# Shaping a nanobody against a phage tail assembly protein

The target is a phage tail assembly protein from Enterobacterales, or possibly one domain of it. The site of interest is mostly helical, with adjoining loops and a short strand, and it mixes hydrophobic and charged side chains.

Target sequence: MQFTETGTLAYGVQHNGVIHRDFEIRLQTVGDEIEVVAEVGSDIVDANFTVHLLARTLLRLGSIPAEEITPELLKDNLIYEDYTALLKAGRGAKKKLMDMKNGSETTDSTASSSASSDSLKPTSDA

The binder is a 113-residue nanobody whose three variable loops are called CDR1, CDR2 and CDR3.

Starting sequence: QVQLQESGGGLVQAGGSLRLSCAASGNTYGLNIMGWYRQAPGKEREFVAAILLAGFTKYADSVKGRFTISRDNAKNTVYLQMNSLKPEDTAVYYCASDARLYWGQGTQVTVSS

Predicted structure:
């Protein structure tokens, strides 16, 4: 199962004359970093590196065909505010995974267990 | 929404060592790249070291072989071990995260001769 975060870019990305704003981004993995290092080298502080990571994790951007959501498209069309929105959205996907593992929407509502958690809201915590 | 707090700075003699820590709090999920920058008086802030989630690192040429960056992902903390310190390393050291979206307030390192 793959956890994702969705959202809407403030300005959007132009592709073939159309502005695309709706996105879905998945959780970044260690494998993504390994593959990007293999592809563009280990200058990990270069914005080009980060954009390659975004291109791998951005599952959907409007109606742009998935294979055309490329590092070049993003470098040419993504303005800084939207770039930061995508970076923040990846954290949302991880938060959903953590919330799912804690069972925040299902089980374990024995009310007292709220005191034993190591995170999260009043009923659990990290 | 992420807070970064540096610690471990101070005064040290040339040739000595210090270990800086940067603890992240708040919405820390997805902190994929963390790093250290420094700024000496009257100079521009410059890159020192960075580390990815998978452990890949990059260092400025001026610190290679003397400084080591590491991270403890369970604690959302990044460390900078600084050995063989020189007066030229004197600066305020800043922690940065996620392509420099988030910055700490800095910790002073002073290396006396």
């Amino acid at each position: 199962m793959q956890f994702t975060e969705t959202g809407t870019l403030a300005y959007g990305v132009q592709h073939n004359g159309v502005i695309h704003r709706d996105f879905e981004i998945r959780l970044q993995t260690v494998g993504d970093e390994i593959e990007v290092v293999a592809e563009v080298g280990s200058d990990i502080v270069d914005a080009n590196f980060t954009v390659h990571l975004l291109a791998r994790t951005l599952l959907r951007l409007g109606s742009i065909p998935a294979e055309e959501i490329t590092p070049e498209l993003l470098k040419d069309n993504l303005i800084y505010e939207d770039y930061t929105a995508l970076l923040k959205a990846g954290r949302g996907a991880k938060k959903k995974l953590m919330d799912m593992k804690n069972g925040s929407e299902t089980t374990d509502s024995t009310a007292s267990s709220s005191a034993s958690s190591d995170s999260l809201k009043p009923t659990s915590d990290a | 929404q992420v807070q970064l707090q540096e610690s471990g700075g101070g005064l040290v003699q040339a040739g000595g060592s210090l270990r800086l820590s940067c603890a992240a709090s708040g919405n820390t999920y997805g902190l994929n790249i963390m790093g250290w920058y420094r700024q000496a008086p009257g100079k521009e802030r410059e890159f020192v070291a960075a580390i990815l989630l998978a452990g890949f690192t990059k260092y400025a040429d001026s610190v290679k072989g003397r400084f080591t960056i590491s991270r403890d992902n369970a604690k959302n903390t990044v460390y900078l071990q600084m050995n063989s310190l020189k007066p030229e390393d004197t600066a305020v050291y800043y922690c940065a995260s996620d392509a420099r979206l988030y910055w700490g307030q800095g910790t002073q390192v002073t290396v006396s001769s």

Every structure and outcome here comes from computation, and none is an experimental measurement. Numbering runs sequentially along each chain and follows no antibody scheme. Each mutant is built from and compared with the baseline, the best design so far, and substitutions are always in the binder.

## CDR2 and CDR3

The first mutant combines A to N at position 54, in CDR2, with R to Y at position 100, in CDR3. The starting design has no reliable placement on the target, so the old contacts are unknown. In silico, affinity declines relative to the baseline. The mutant cannot be placed either, leaving no structural explanation.

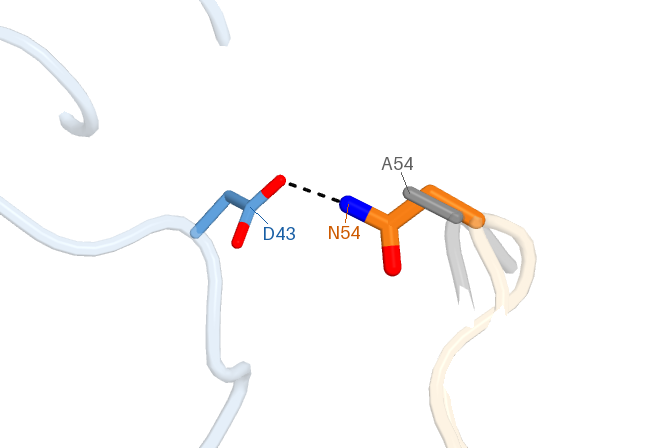
A to N at position 54 near target D43, with the old side chain gray, the new one orange and the target blue. Each close-up shows one of several predicted models, with close polar atoms joined by dashes; some don't hold up in repeat predictions, and the text doesn't count them.

Next comes A to Y at position 50, in CDR2, again with no known contacts. Interaction with the target is predicted to be disfavoured, and the starting design stays. The pose remains uncertain, so a lack of room for the ring is only a guess.

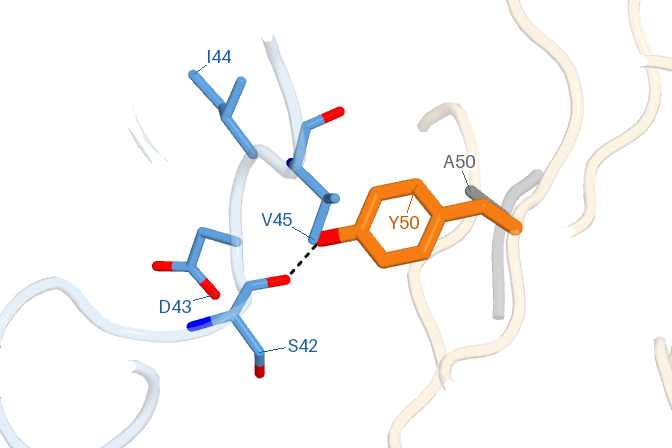
A to Y at position 50, with target S42, D43, I44 and V45.

Also in CDR2, L to T at position 52 replaces a leucine whose partners are unknown. Under this substitution the interface is expected to become stronger, and the mutant becomes the baseline. The binder now has a definite pose, in which T52 hydrogen bonds to target E33 and rests against target I44. Threonine probably suits this mixed surface by offering a hydroxyl to the carboxylate and a methyl group to the hydrophobic neighbour.

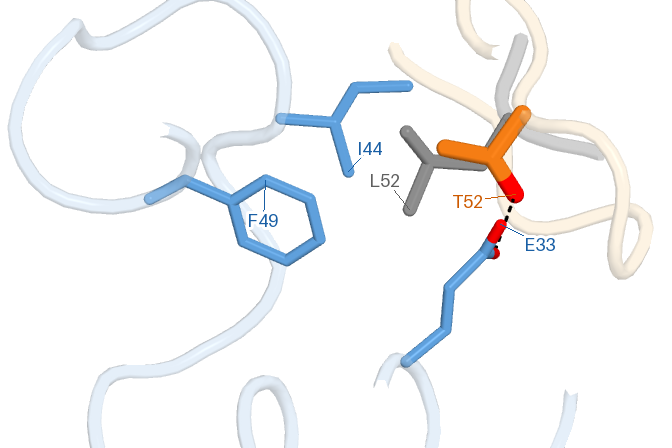
L to T at position 52, with target E33, I44 and F49.

In CDR3, A to W at position 99 enlarges a residue that only grazes target Y83 and L87. Relative to the baseline, the modelled interaction is neither stronger nor weaker, so alanine stays. The tryptophan hydrogen bonds to target T50 and packs against T50 and L87, while binder T52 gains packing with target E33. Added contacts need not improve a design.

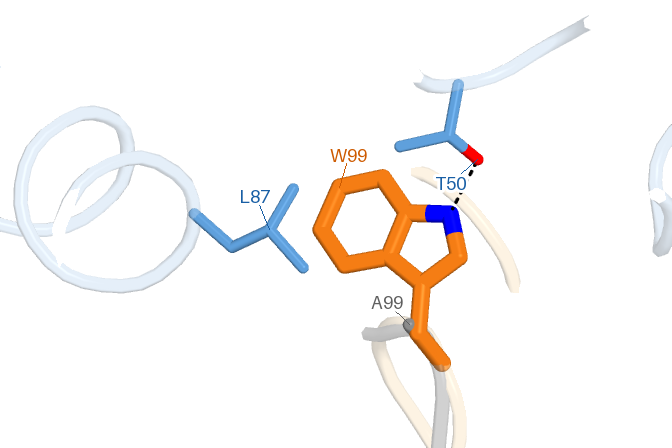
A to W at position 99, with target T50 and L87.

F to N at position 56 replaces a CDR2 ring lying against target E33, I34 and V37. The mutant's predicted binding underperforms the baseline, and its placement becomes uncertain. A small polar amide probably cannot cover this largely hydrophobic stretch of helix as phenylalanine does.

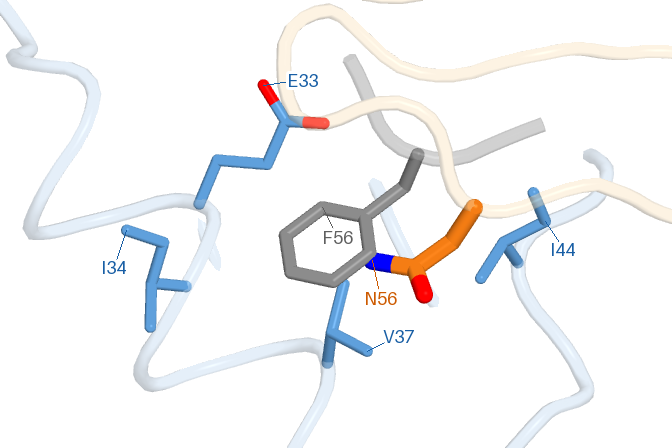
F to N at position 56, with target E33, I34, V37 and I44.

Next door, T to M at position 57 alters a residue in slight contact with target I44. With methionine introduced, the nanobody is predicted to bind neither more tightly nor more weakly, and threonine is kept. Although binder T52 again gains packing with target E33, the longer side chain merely brushes target S42 and I44, suggesting a peripheral position.

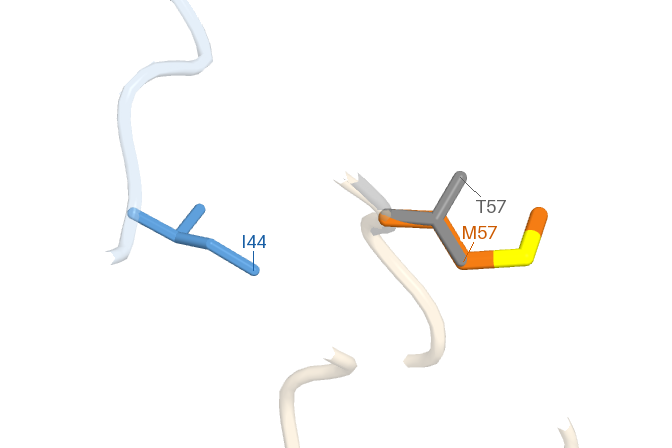
T to M at position 57, with target I44.

## Around the target's later helical stretch and its loop

A CDR3 mutant pairs A to G at position 99 with L to E at position 101. The alanine skims target Y83 and L87, while the leucine sits against target T84 and L87. Computed affinity falls below that of the baseline, and no dependable pose remains. Glutamate may be a poor partner for target L87, and glycine may loosen the loop, but their effects cannot be separated.

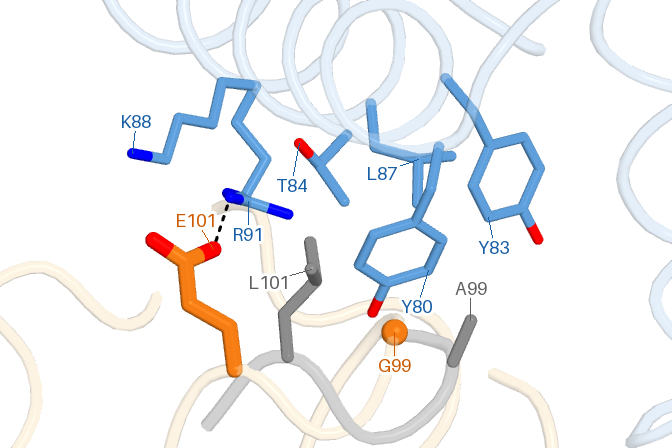
A to G at position 99 and L to E at position 101, with target Y83, T84 and L87.

G to T at position 30, in CDR1, comes with L to I at position 101. The glycine lightly touches target R91 and K94, and the leucine meets target T84 and L87. Interaction with the target is expected to be essentially unaffected, and neither substitution is kept. Isoleucine preserves the leucine's contacts, as suits a similar hydrophobic residue, and threonine leans on target R91. Elsewhere, binder L53 gains a backbone hydrogen bond to target E33, while binder Y102 loses its packing with target R91.

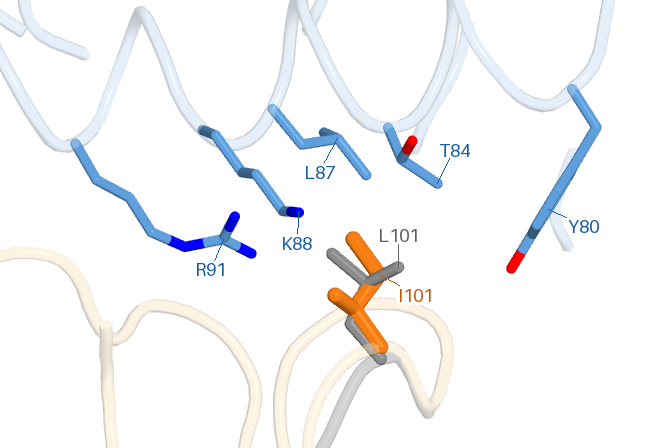
L to I at position 101, with target Y80, T84, L87 and K88.

Within CDR1, Y to D at position 29 accompanies G to F at position 30. The tyrosine lies along target K94, K95 and M98, and the glycine just reaches target R91 and K94. Under this pair, the modelled interface becomes weaker, with no trustworthy pose. Aspartate might seem suited to nearby lysines, but it gives up a ring that can cover their aliphatic stems and the methionine, which may matter more.

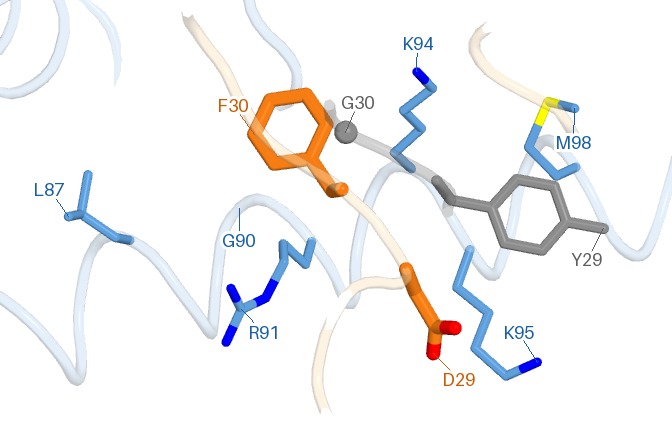
Y to D at position 29 and G to F at position 30, with target R91, K94, K95 and M98.

Another mutant joins A to D at position 50 with R to K at position 100. Both face a target loop, the alanine against I44 and the arginine just reaching V45. Relative to the baseline, the pair makes the predicted interaction weaker, and the binder cannot be placed reliably. A carboxylate beside target I44 is a plausible cause, though the lysine may contribute.

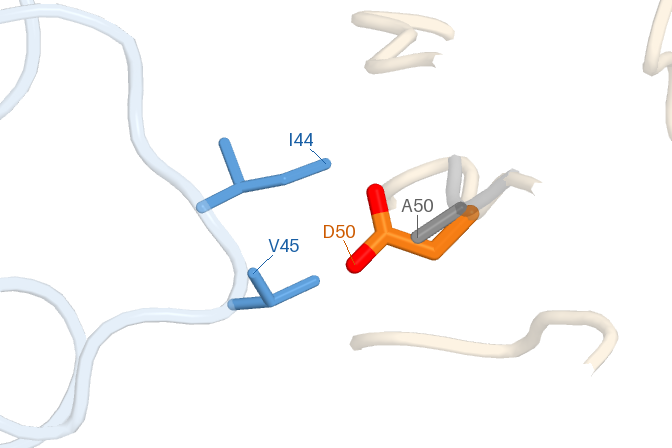
A to D at position 50, with target I44 and V45.

G to F at position 30 now appears alone, replacing the glycine that grazes target R91 and K94. Predicted binding parallels the baseline, which stays unchanged. The ring settles against target K88 and R91 without evident benefit. Its tolerance here suggests that the earlier CDR1 pair suffers mainly from the substitution at position 29.

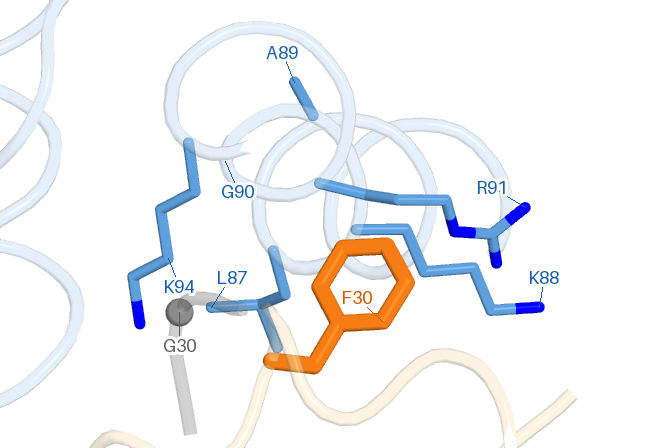
G to F at position 30, with target K88, R91 and K94.

## CDR1 and the surface facing it

L to Q at position 31 and I to P at position 33 arrive together in CDR1. The leucine has no consistent partner, and the isoleucine rests on target F49. Once both are introduced, the nanobody is predicted to become a tighter binder, and it takes over as the baseline.

The proline keeps the contact with target F49, the glutamine only brushes target R91, and the pose shifts. Binder R100 and L101 gain packing with target D46 and Y80, respectively, while binder A50 leaves target I44 and binder K58 loses its packing and salt bridge with target D43. These exchanges do not clearly explain the gain. Proline may stiffen the loop, but neither substitution can be credited alone.

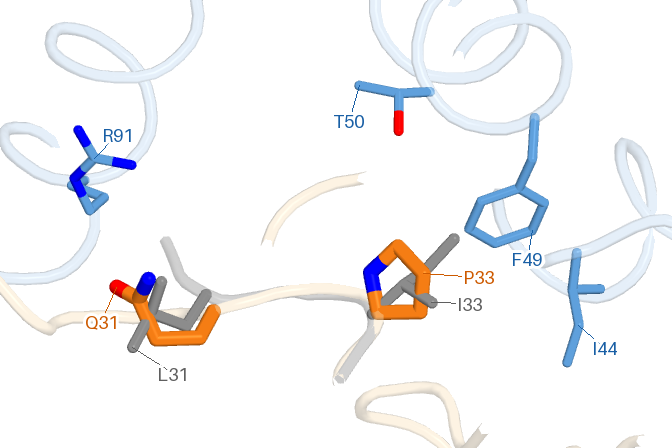
L to Q at position 31 and I to P at position 33, with target I44, F49, T50 and R91.

Between them, N to W at position 32 replaces an asparagine that hydrogen bonds to target Q28 and E33. In silico, affinity improves greatly over the baseline, and this mutant is carried forward. The tryptophan nestles among target I25, L53, L54, L87 and G90 and hydrogen bonds to the backbone of target L87. Its indole probably fills a hydrophobic pocket while satisfying its own polar NH.

The pose shifts again. Binder Q31 now packs against target L27 and hydrogen bonds to the backbone of target R26, and binder V2 meets target R91. In exchange, binder Y29 gives up packing with target K94 and M98, as does binder R100 with target D46.

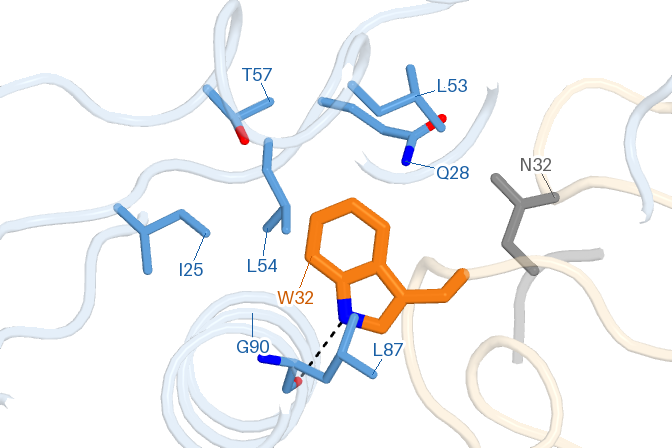
N to W at position 32, with target I25, Q28, L53, L54, L87 and G90.

## Across the three binder loops

In CDR3, Y to F at position 102 removes the hydroxyl from a ring that skims target K88 and R91. Interaction with the target is predicted to be about the same, so tyrosine stays. Phenylalanine packs against target K88, and binder K58 picks up target V45. The hydroxyl appears dispensable.

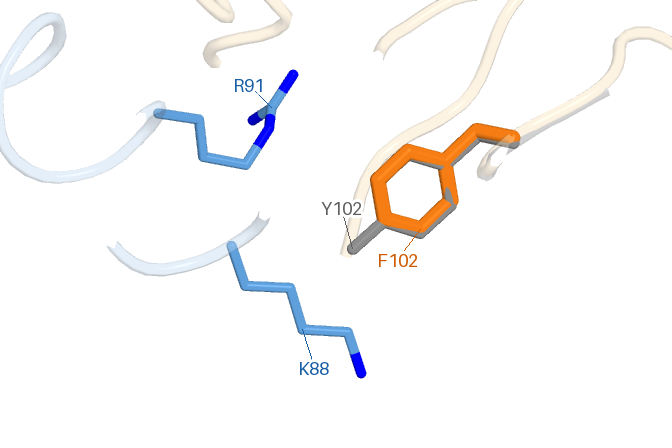
Y to F at position 102, with target K88 and R91.

A to D at position 50 returns, now with A to S at position 54. Binder A50 contacts target I44 in this baseline, while binder A54 packs against target V30 and E33 and hydrogen bonds to the latter through its backbone. Under these substitutions, the interface is expected to become much weaker.

Serine adds a hydrogen bond to target E33 but loses V30, and aspartate meets target V45 in place of I44. Binder F47 loses target V45, and binder Q31 loses hydrogen bonds to target Q28 and G90, although binder N27 and Y29 gain contacts. Burying a charge against the loop may be costly, but aspartate is never tested alone.

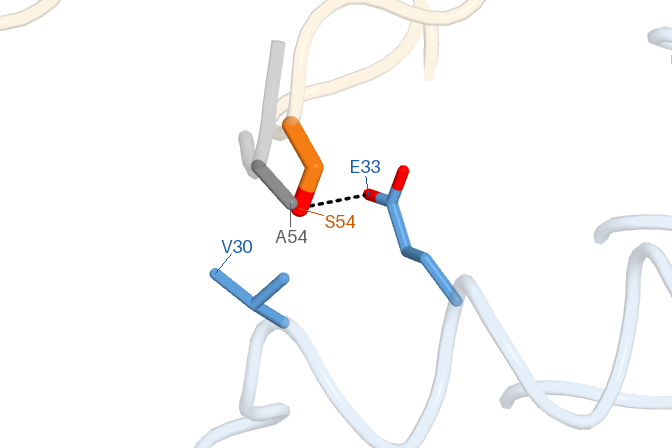
A to S at position 54, with target V30 and E33.

Y to T at position 59, in CDR2, is paired with L to R at position 101. The tyrosine makes no lasting contact, whereas the leucine lies against target T84, L87 and K88. Relative to the baseline, the computed interaction is far weaker, and the pose becomes uncertain. Arginine may sacrifice hydrophobic packing and repel target K88, though losing the tyrosine could also disturb the binder itself.

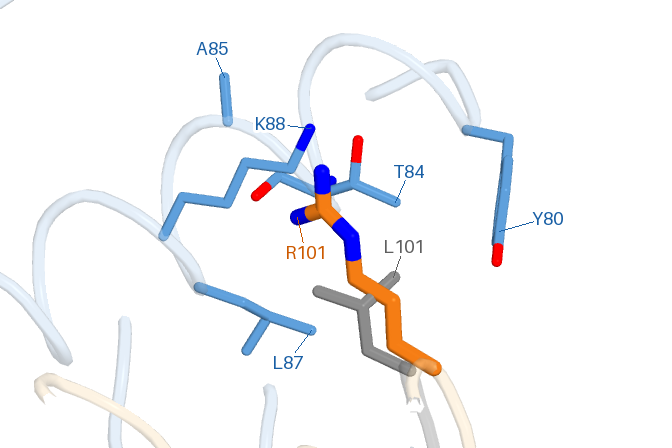
L to R at position 101, with target Y80, T84, L87 and K88.

In CDR2, G to S at position 55 comes with F to L at position 56. The glycine has no regular partner, and the phenylalanine covers target E33, I34 and V37. Predicted binding falls far short of the baseline. Serine finds no partner either, leucine contacts target I44 instead of the helix, and binder Q31 loses hydrogen bonds to target Q28 and G90. Losing the ring is a likely cause, consistent with the asparagine mutant, but serine may also alter the turn.

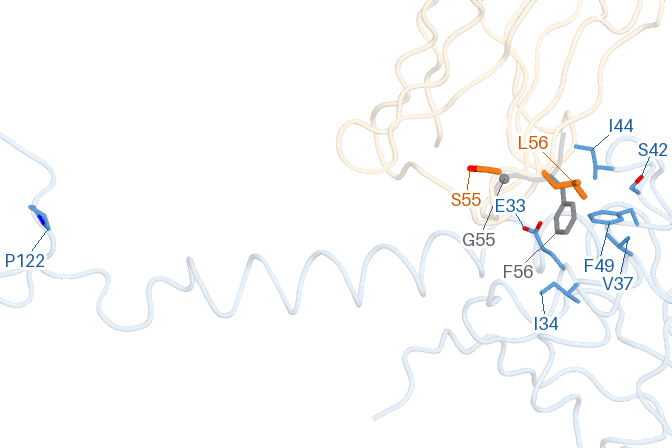
G to S at position 55 and F to L at position 56, with target E33, I34, V37 and I44.

Q to F at position 31 replaces a CDR1 glutamine that packs against target L27, Q28 and G90 and hydrogen bonds to the backbones of target R26, Q28 and G90, as well as the Q28 side chain. Once phenylalanine is introduced, the nanobody is expected to become a much weaker binder. The residue still meets target L27 and Q28 and keeps its own backbone hydrogen bond, but a ring cannot replace the amide's bonds, which probably explains the loss. Binder W32 also loses packing with target I25 and G90, and binder L53 with target K94.

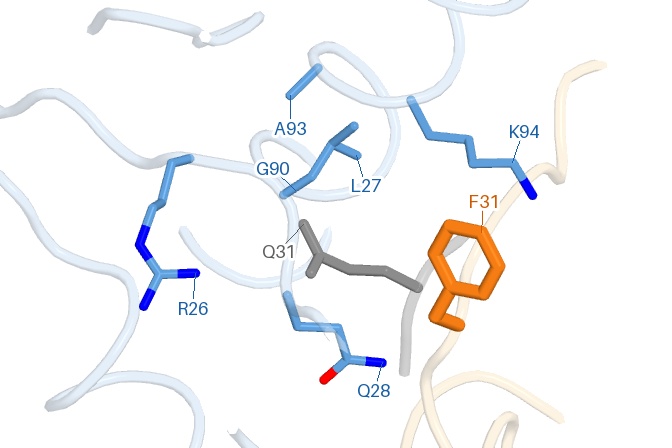
Q to F at position 31, with target R26, L27, Q28 and G90.

L to D at position 53 replaces a CDR2 leucine that rests against target Q28 and K94 while its backbone hydrogen bonds to target E33. In silico, affinity declines sharply relative to the baseline. Aspartate keeps the backbone bond and forms a salt bridge with target K94, but the packing disappears. Binder Q31 also loses hydrogen bonds to target Q28 and G90, and binder L101 loses target L87. The salt bridge apparently cannot repay these losses, and nearby target E33 may repel the new charge.

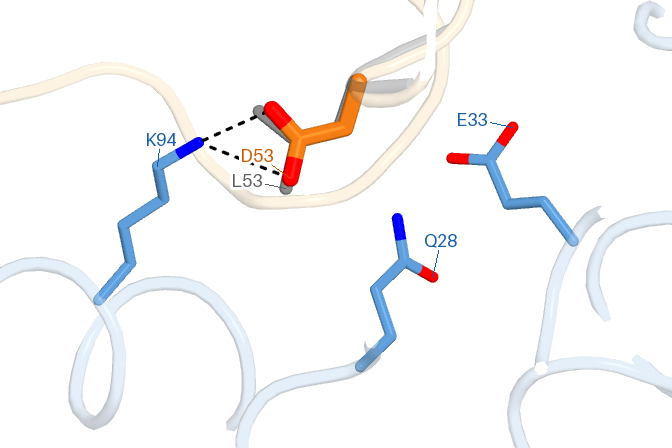
L to D at position 53, with target Q28, E33 and K94.

## The whole interface

The best design overall carries L to Q at position 31, N to W at position 32, I to P at position 33 and L to T at position 52. It is predicted to bind far better than the start, with a confidently modelled interface.

Final sequence: QVQLQESGGGLVQAGGSLRLSCAASGNTYGQWPMGWYRQAPGKEREFVAAITLAGFTKYADSVKGRFTISRDNAKNTVYLQMNSLKPEDTAVYYCASDARLYWGQGTQVTVSS

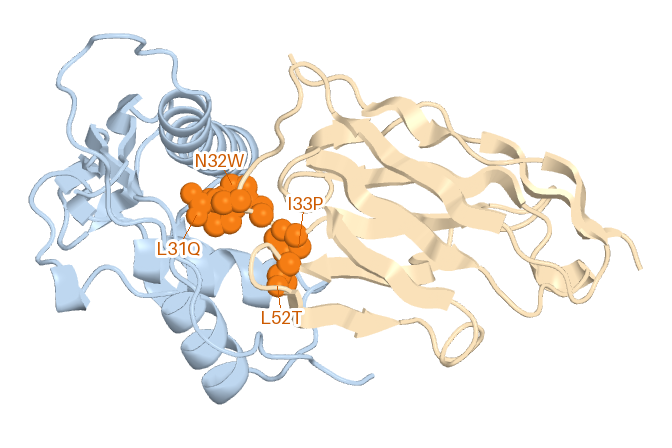
The final complex, with the target pale blue, the binder pale orange and side chains that differ from the start as orange spheres.

In CDR1, the predictions favour tryptophan at position 32 to fill the target's hydrophobic pocket, flanked by glutamine at 31 to bond with the target backbone and proline at 33 against target F49. In CDR2, they favour threonine at 52 for target E33, a hydrophobic leucine at 53, an aromatic ring at 56 over target I34 and V37, and probably a small, uncharged residue at 50. In CDR3, an aliphatic side chain at 101 suits target T84 and L87. Salt bridges from binder K58 to target D43 and from binder D98 to target R91 also appear, though their value is untested.

The predictions argue against trading packed hydrophobic residues for charged ones, even when a salt bridge results, and against removing the amide at 31 or the ring at 56. Extra bulk at binder positions 30, 57 and 99 is tolerated where tried, but brings no predicted gain.